# Shaping a nanobody to a mixed polar and hydrophobic surface

How can one binder satisfy both an exposed strand, with its charges and backbone hydrogen-bonding groups, and a hydrophobic patch beside it? The strand needs well-placed polar partners, while the patch needs nonpolar side chains of matching shape. A nanobody meets this problem on our target, 1-(5-phosphoribosyl)-5-((5-phosphoribosylamino)methylideneamino)imidazole-4-carboxamide isomerase from Gammaproteobacteria. All structures and binding outcomes here are computed; none is measured.

Target sequence: MTLPEKLNIHKRSSELELVYPNNYSVRLSAEYLRVFSPSAEVQGHAQGKDILQYGKRNVQFLDIEPQGNYAIKINFSDGHDTGIYSWDYLYELATEYEKNWANYLERLSREKKSRTPLFIDAVTD

Starting nanobody: QLQLVESGGGLVQAGGSMRLSCAASRNIILYTMGWHRQAPGKQRELVAKIFLFSIGYADSVKGRFTISRDNTKNTVYLQMNSLKVEDTAVYYCAADRGVDEWDYWGQGTQVTVSS

Backbone model:
């Protein structure tokens, strides 16, 4: 189990900072954590069928709660509160950020969705 | 707000032992908890910290002090063994989970080590 040695919550920028041994530190945005939430509402009810999350650019943390010693639960400003992030999953999200984010942006483009919240004219392109 | 209350300080002879406690007003699992001390005429220094299973000590106390916590009691402990006169200080419990280090502080407890 890869554990951080410190956790910082940056409320103004809505980032979770994880400080690991050997001066390895990462900041994970609320948007990134929201769109990669491990909850069934995101990962889907069938295996291999994750549900594309979009329009989440402005999502913020409302609360971050412990789940025993093994995980945190994050409550987001869009009402999503079912994601339980293990320390190992947080480490995976941190180390795989570039790959995950590139794949996410490609999928948004392919499915004609946007990071930007709903707009009346959002579908005109 | 998180409130912290230290107890367990007092007078002890050199070579002796003492245990400090820090009671928190709410759950502390996601906080980095720390013991700091300030001797007369010196700057406050971190002596021990704990977050989950990650523990750190100042070099001056390694092998003599042990930080621990009991999350069911929202309490952090500092076991101090082989005490030296130079360990004489006010000991403060502190908590950190924000951008600024050590956002919350107790009022402190005096530890006096006599020779």
């Amino acid at each position: 189990m890869t554990l951080p040695e410190k956790l910082n919550i940056h409320k103004r920028s809505s980032e979770l900072e994880l400080v690991y041994p050997n001066n390895y530190s990462v900041r994970l945005s609320a948007e990134y954590l929201r769109v990669f939430s491990p909850s069934a509402e995101v990962q889907g009810h069938a295996q291999g069928k994750d549900i594309l999350q979009y329009g989440k650019r402005n999502v913020q943390f409302l609360d971050i709660e412990p789940q025993g010693n093994y995980a945190i639960k994050i409550n987001f400003s869009d009402g999503h509160d079912t994601g339980i992030y293990s320390w190992d999953y947080l480490y995976e999200l941190a180390t795989e950020y570039e790959k995950n984010w590139a794949n996410y942006l490609e999928r948004l483009s392919r499915e004609k969705k946007s990071r930007t919240p709903l707009f009346i004219d959002a579908v005109t392109d | 707000q998180l409130q912290l209350v230290e107890s367990g300080g007092g007078l002890v002879q050199a070579g002796g032992s003492m245990r400090l406690s820090c009671a928190a007003s709410r759950n502390i699992i996601l906080y980095t908890m720390g013991w700091h001390r300030q001797a007369p005429g010196k700057q406050r220094e971190l002596v021990a910290k704990i977050f989950l299973f990650s523990i750190g000590y100042a070099d001056s106390v390694k092998g003599r002090f042990t930080i621990s916590r009991d999350n069911t009691k929202n309490t952090v402990y500092l076991q101090m063994n082989s005490l030296k006169v130079e360990d004489t200080a006010v000991y403060y419990c502190a908590a950190d989970r924000g951008v600024d280090e050590w956002d919350y502080w107790g009022q402190g407890t005096q530890v006096t080590v006599s020779s």

Numbering is sequential along each chain, not an antibody scheme, and residues are the binder's unless marked as the target's.

At the start, CDR1 places Ile29 on target Pro66 and Leu30 against target Ile64, Glu65, Pro66, Ile72 and Trp87. In CDR2, Phe51 lies along target residues Pro4 to Leu7. In CDR3, Asp96 forms a salt bridge with target Lys6, and Arg97 shares a backbone hydrogen bond with target Ile9. Each variant is compared with the parent, the best design so far.

## 1. L52Y and G98H

L52Y with G98H is predicted to weaken binding. Leu52 rests on target Trp87, while Gly98 only grazes the strand. Both edits add rings that may crowd the interface, but the variant cannot be placed reliably enough to tell.

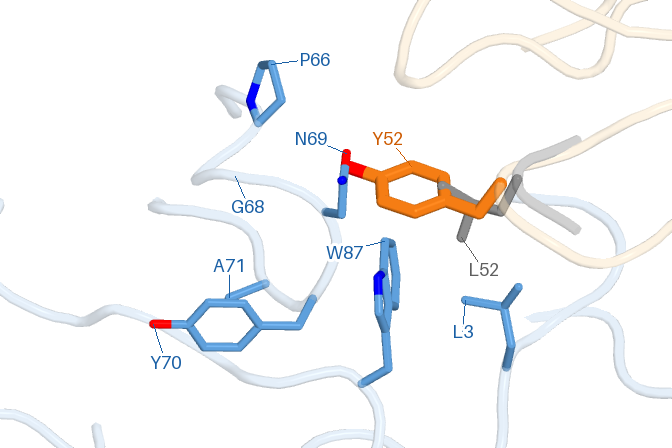
L52Y near target Leu3 and Trp87, with the old side chain gray, the new one orange and target residues blue. In every panel, a dashed line is a polar contact in that particular model; the description keeps to bonds found in a majority of the models.

## 2. I29L and R97W

For I29L with R97W, the predicted effect is negative. Leucine shifts the branch point of the side chain touching target Pro66, and tryptophan replaces a flexible chain beside target Ile9 with a rigid ring. Either could spoil the fit; the new geometry is uncertain.

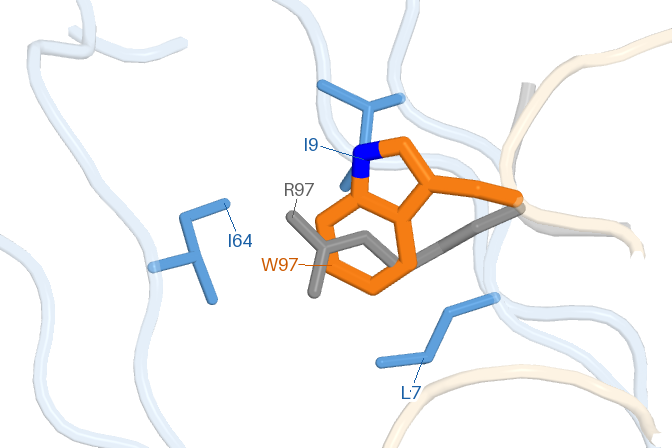
R97W beside target Leu7, Ile9 and Ile64.

## 3. L52D and F53P

The variant carrying L52D and F53P is predicted to bind far worse. Leu52 and Phe53 cover target Trp87 and Leu3, respectively. No dependable pose emerges, but burying a carboxylate against tryptophan is generally costly, and proline may distort CDR2.

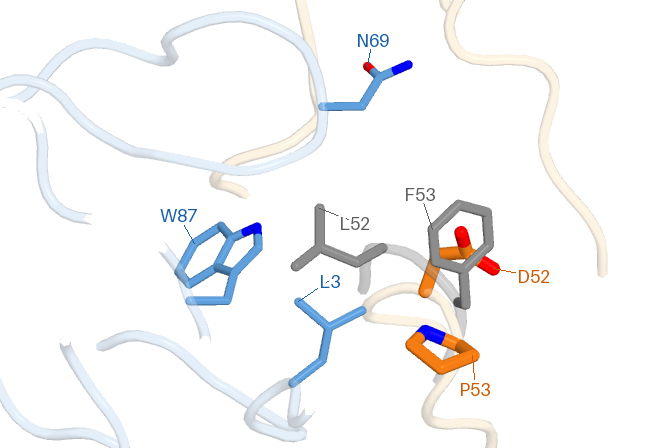
L52D and F53P with target Leu3, Asn69 and Trp87.

## 4. D96G and V99D

Together, D96G and V99D are expected to reduce affinity greatly. Glycine cannot keep the salt bridge to target Lys6, and aspartate replaces a nonpolar contact with target His10. The lost charge pair is a plausible cause, although the new contacts are unresolved.

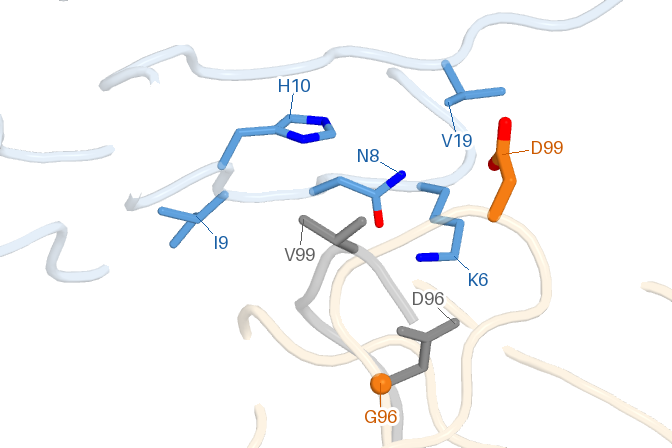
D96G and V99D laid onto the parent's pose, near target Lys6 and His10.

## 5. L30F, F51Y and R97W

Combining L30F, F51Y and R97W has a strongly negative predicted effect. The edits enlarge side chains that already meet the hydrophobic patch, target Pro4 to Leu7, and target Ile9, respectively. Overpacking is possible, but there is no trustworthy pose in which to locate it.

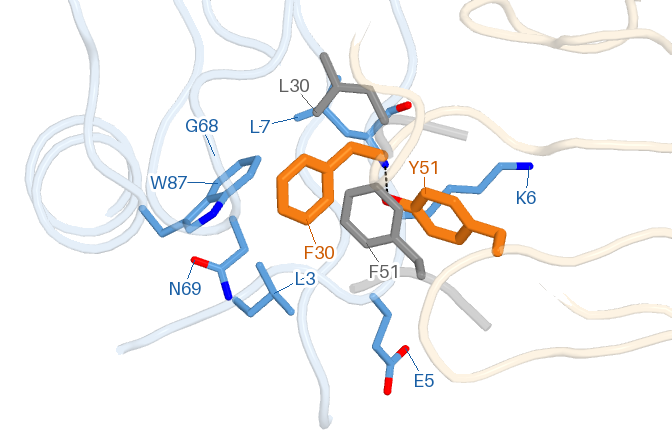
L30F and F51Y with target Lys6, Leu7 and Trp87.

## 6. G98N and V99E

G98N with V99E is predicted to strengthen binding, and this variant becomes the parent. Asn98 remains peripheral, Glu99 keeps valine's contact with target His10, and Arg97 gains contact with target Leu7. Glutamate may suit the basic stretch formed by target Lys11 and Arg12, though no salt bridge to it appears and neither edit is isolated.

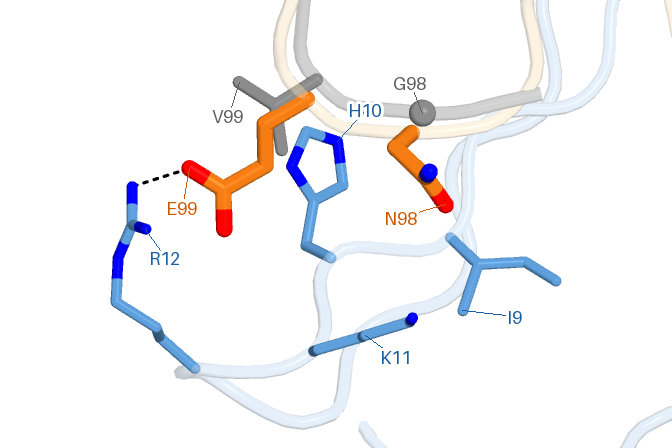
G98N and V99E beside target Ile9, His10, Lys11 and Arg12.

## 7. I29M, L30N and E99Y

With I29M, L30N and E99Y, the nanobody is predicted to bind much worse. Its placement is uncertain, but a polar amide seems a poor substitute for Leu30 among target Ile64, Ile72 and Trp87. Changes against target Pro66 and His10 may also contribute.

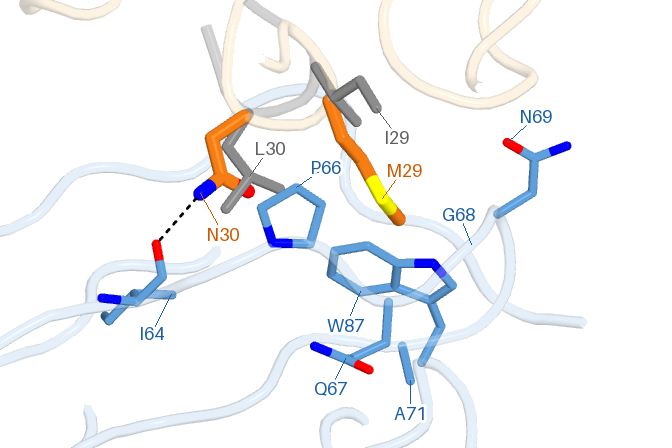
I29M and L30N near target Ile64, Pro66 and Trp87.

## 8. D96E and E99R

D96E plus E99R is predicted to weaken binding sharply. The acid paired with target Lys6 grows longer, and the charge beside target His10 reverses. Without a reliable structure, a strained salt bridge and repulsion from the basic stretch both remain conjectures.

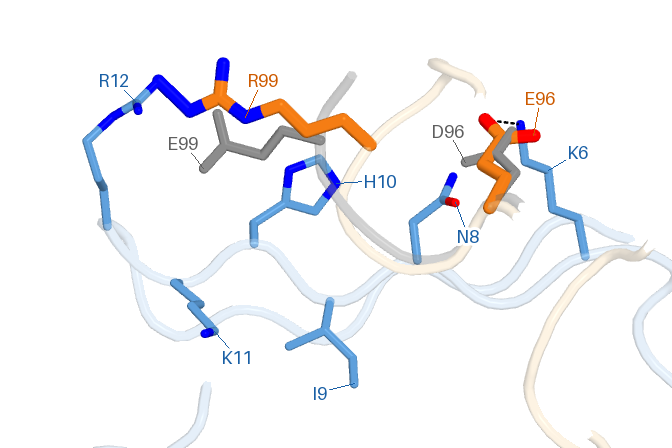
D96E and E99R with target Lys6, His10 and Arg12.

## 9. R97S and E99Y

The predicted effect of R97S with E99Y is strongly negative. Serine could retain the backbone bond to target Ile9, but probably cannot cover target Leu7 and Ile9 as arginine does. Tyrosine removes the acid beside target His10. The resulting arrangement is unclear.

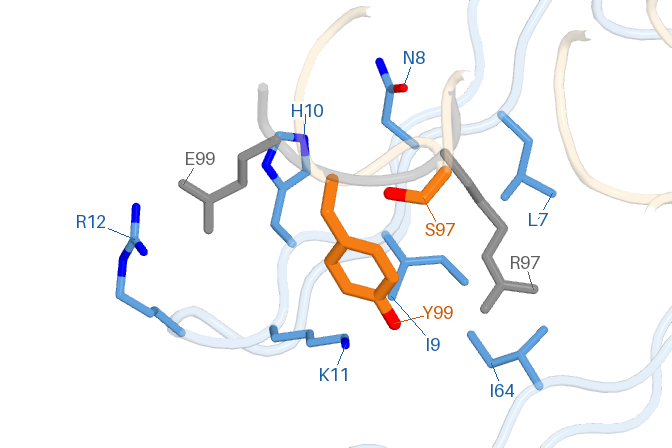
R97S and E99Y laid onto the parent's pose, near target Leu7, Ile9 and His10.

## 10. F53I and S54M

F53I and S54M together are expected to reduce affinity. Position 53 still touches target Leu3, and position 54 still touches target Glu5, so the contacts do not explain the loss.

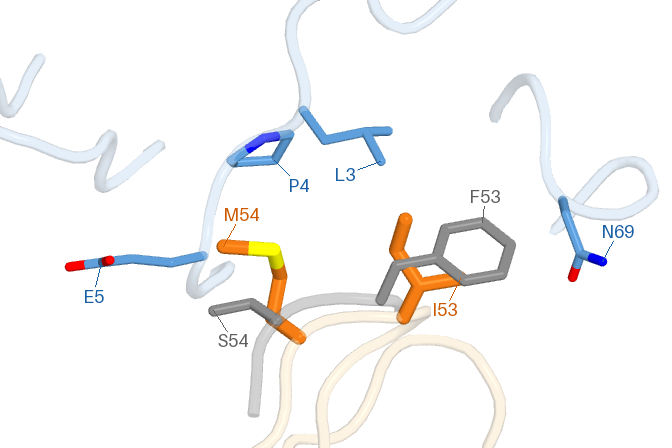
F53I and S54M beside target Leu3, Pro4 and Glu5.

## 11. F51V and L52V

Pairing F51V with L52V is predicted to weaken binding greatly. The shorter valines probably cannot span target Pro4 to Leu7 or reach target Trp87 as their predecessors do, though the modelled pose is unreliable. Hydrophobic character alone seems insufficient.

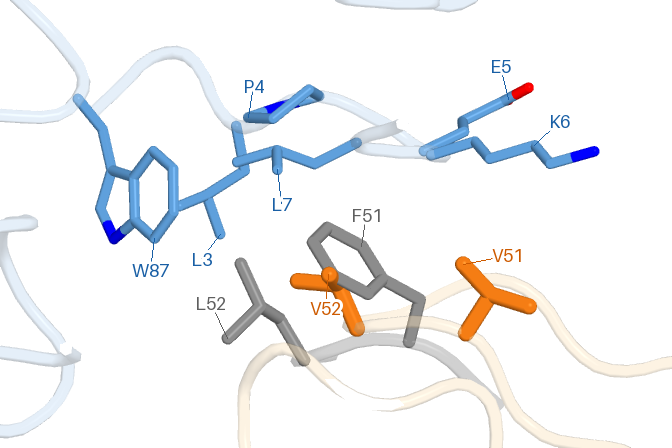
F51V and L52V with target Leu3 to Leu7 and Trp87.

## 12. F51Y and N98L

The F51Y, N98L variant is predicted to bind far worse. Tyrosine adds a hydroxyl to the ring lying along the target strand, where it might lack a partner. Leucine replaces an amide that makes little contact. With no credible pose, neither can be singled out.

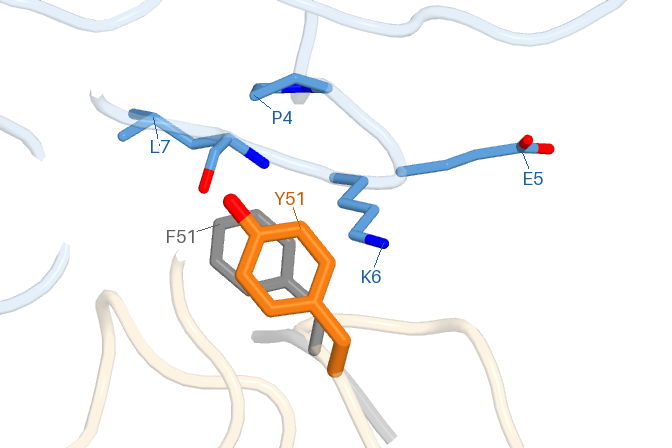
F51Y against target Pro4, Glu5, Lys6 and Leu7.

## 13. F53D and N98Q

For F53D with N98Q, the predicted effect is positive, and both edits carry forward. Asp53 still meets target Leu3, Gln98 only brushes the strand, and Leu52 gains contact with target Pro4. Position 53 apparently needs no aromatic ring, and a smaller residue may let CDR2 settle closer.

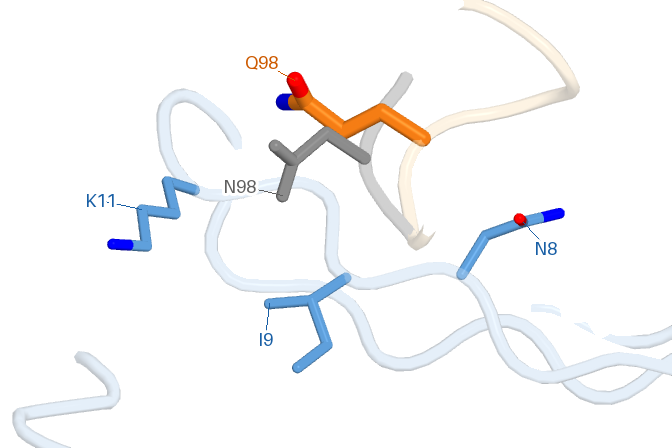
N98Q near target Asn8, Ile9 and Lys11.

## 14. D53E, R97L and Q98G

D53E, R97L and Q98G are jointly expected to enhance affinity, giving a new parent. Leu97 keeps the packing and backbone bond with target Ile9 and also reaches target Leu7, which Arg97 misses in the preceding parent. Leucine plausibly suits these aliphatic neighbours, although the credit is shared. Glu53 stays on target Leu3, and Gly98 remains marginal.

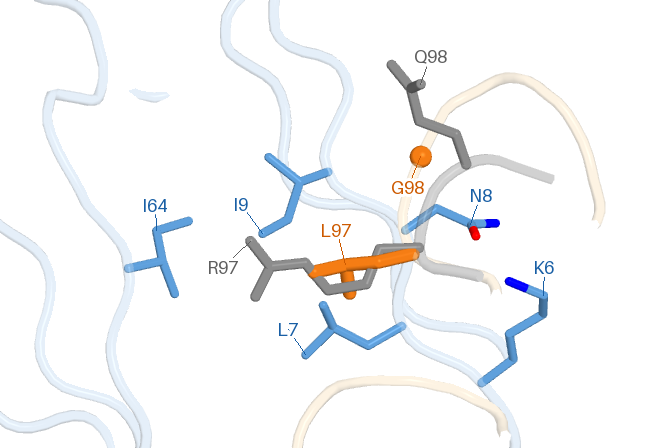
R97L and Q98G with target Leu7, Asn8 and Ile9.

## 15. E53D and S54Y

E53D with S54Y is predicted to bind worse. Asp53 retains contact with target Leu3. Whereas Ser54 touches only target Glu5, tyrosine adds target Leu3, Pro4 and Pro21, plus a hydrogen bond to the target's Leu3 backbone. These gains leave the loss unexplained: more contacts need not mean a better design.

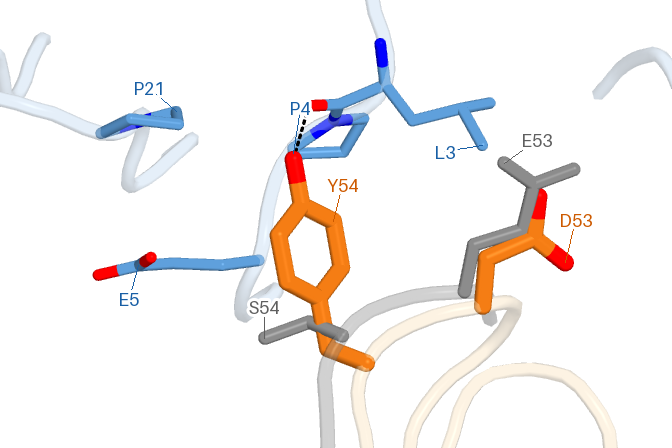
E53D and S54Y beside target Leu3, Pro4, Glu5 and Pro21.

## 16. L30H and G98D

L30H plus G98D is expected to reduce affinity substantially. His30 keeps target Pro66 but loses target Ile64, Glu65, Ile72 and Trp87, while Asp98 hardly engages. Uncovering the hydrophobic patch likely outweighs the new contacts of Thr32 with target Lys6 and Glu99 with target Asn8.

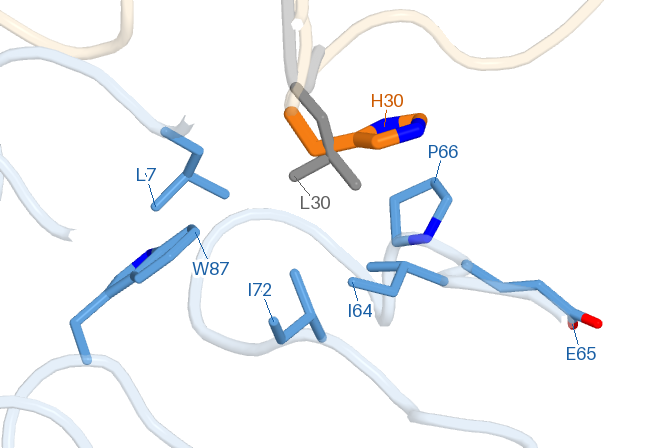
L30H with target Ile64, Pro66, Ile72 and Trp87.

## 17. I29W and E99Y

I29W with E99Y has a large negative predicted effect. Trp29 extends beyond target Pro66 to target Gly68, Asn69, Ala71 and Trp87, hydrogen-bonding to the glycine's backbone. Tyr99 still touches target His10 but loses glutamate's hydrogen bond to it. Losing that bond and charge, or accommodating tryptophan, may cost more than the added packing returns.

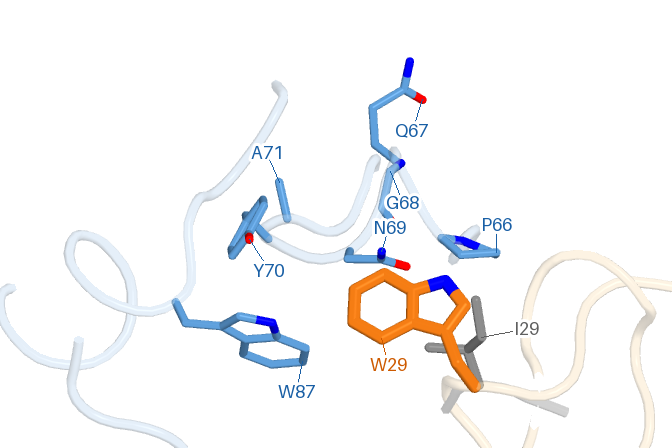
I29W near target Pro66, Gly68, Asn69 and Trp87.

## What the target asks of a binder

Variant 14 is the best overall, differing from the start by F53E, R97L and V99E. It is predicted to bind far better than the start, with moderate confidence in its modelled interface.

Final nanobody: QLQLVESGGGLVQAGGSMRLSCAASRNIILYTMGWHRQAPGKQRELVAKIFLESIGYADSVKGRFTISRDNTKNTVYLQMNSLKVEDTAVYYCAADLGEDEWDYWGQGTQVTVSS

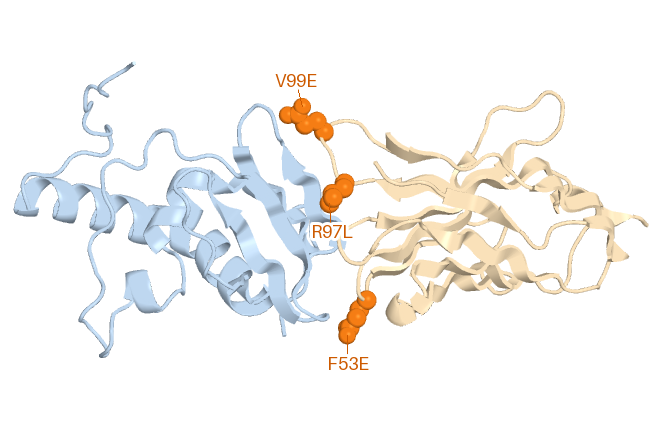
The final complex, with the target pale blue, the binder pale orange and side chains that differ from the start as orange spheres.

Because every variant combines edits, preferences at single positions are inferences. The predictions favor a closely fitted nonpolar core: Ile29 and Leu30 on the hydrophobic patch, Phe51 along the strand, Leu52 on target Trp87, and Leu97 against target Leu7 and Ile9 with its backbone bond intact.

Around that core they favor acids: Asp96 paired with target Lys6, Glu99 hydrogen-bonded to target His10, and Glu53 beside target Leu3. Small residues suffice at positions 54 and 98.

They disfavor polar replacements at 30 and 52, enlarging the core with bulkier aromatics, trimming 51 and 52 to valine, and removing the CDR3 acids.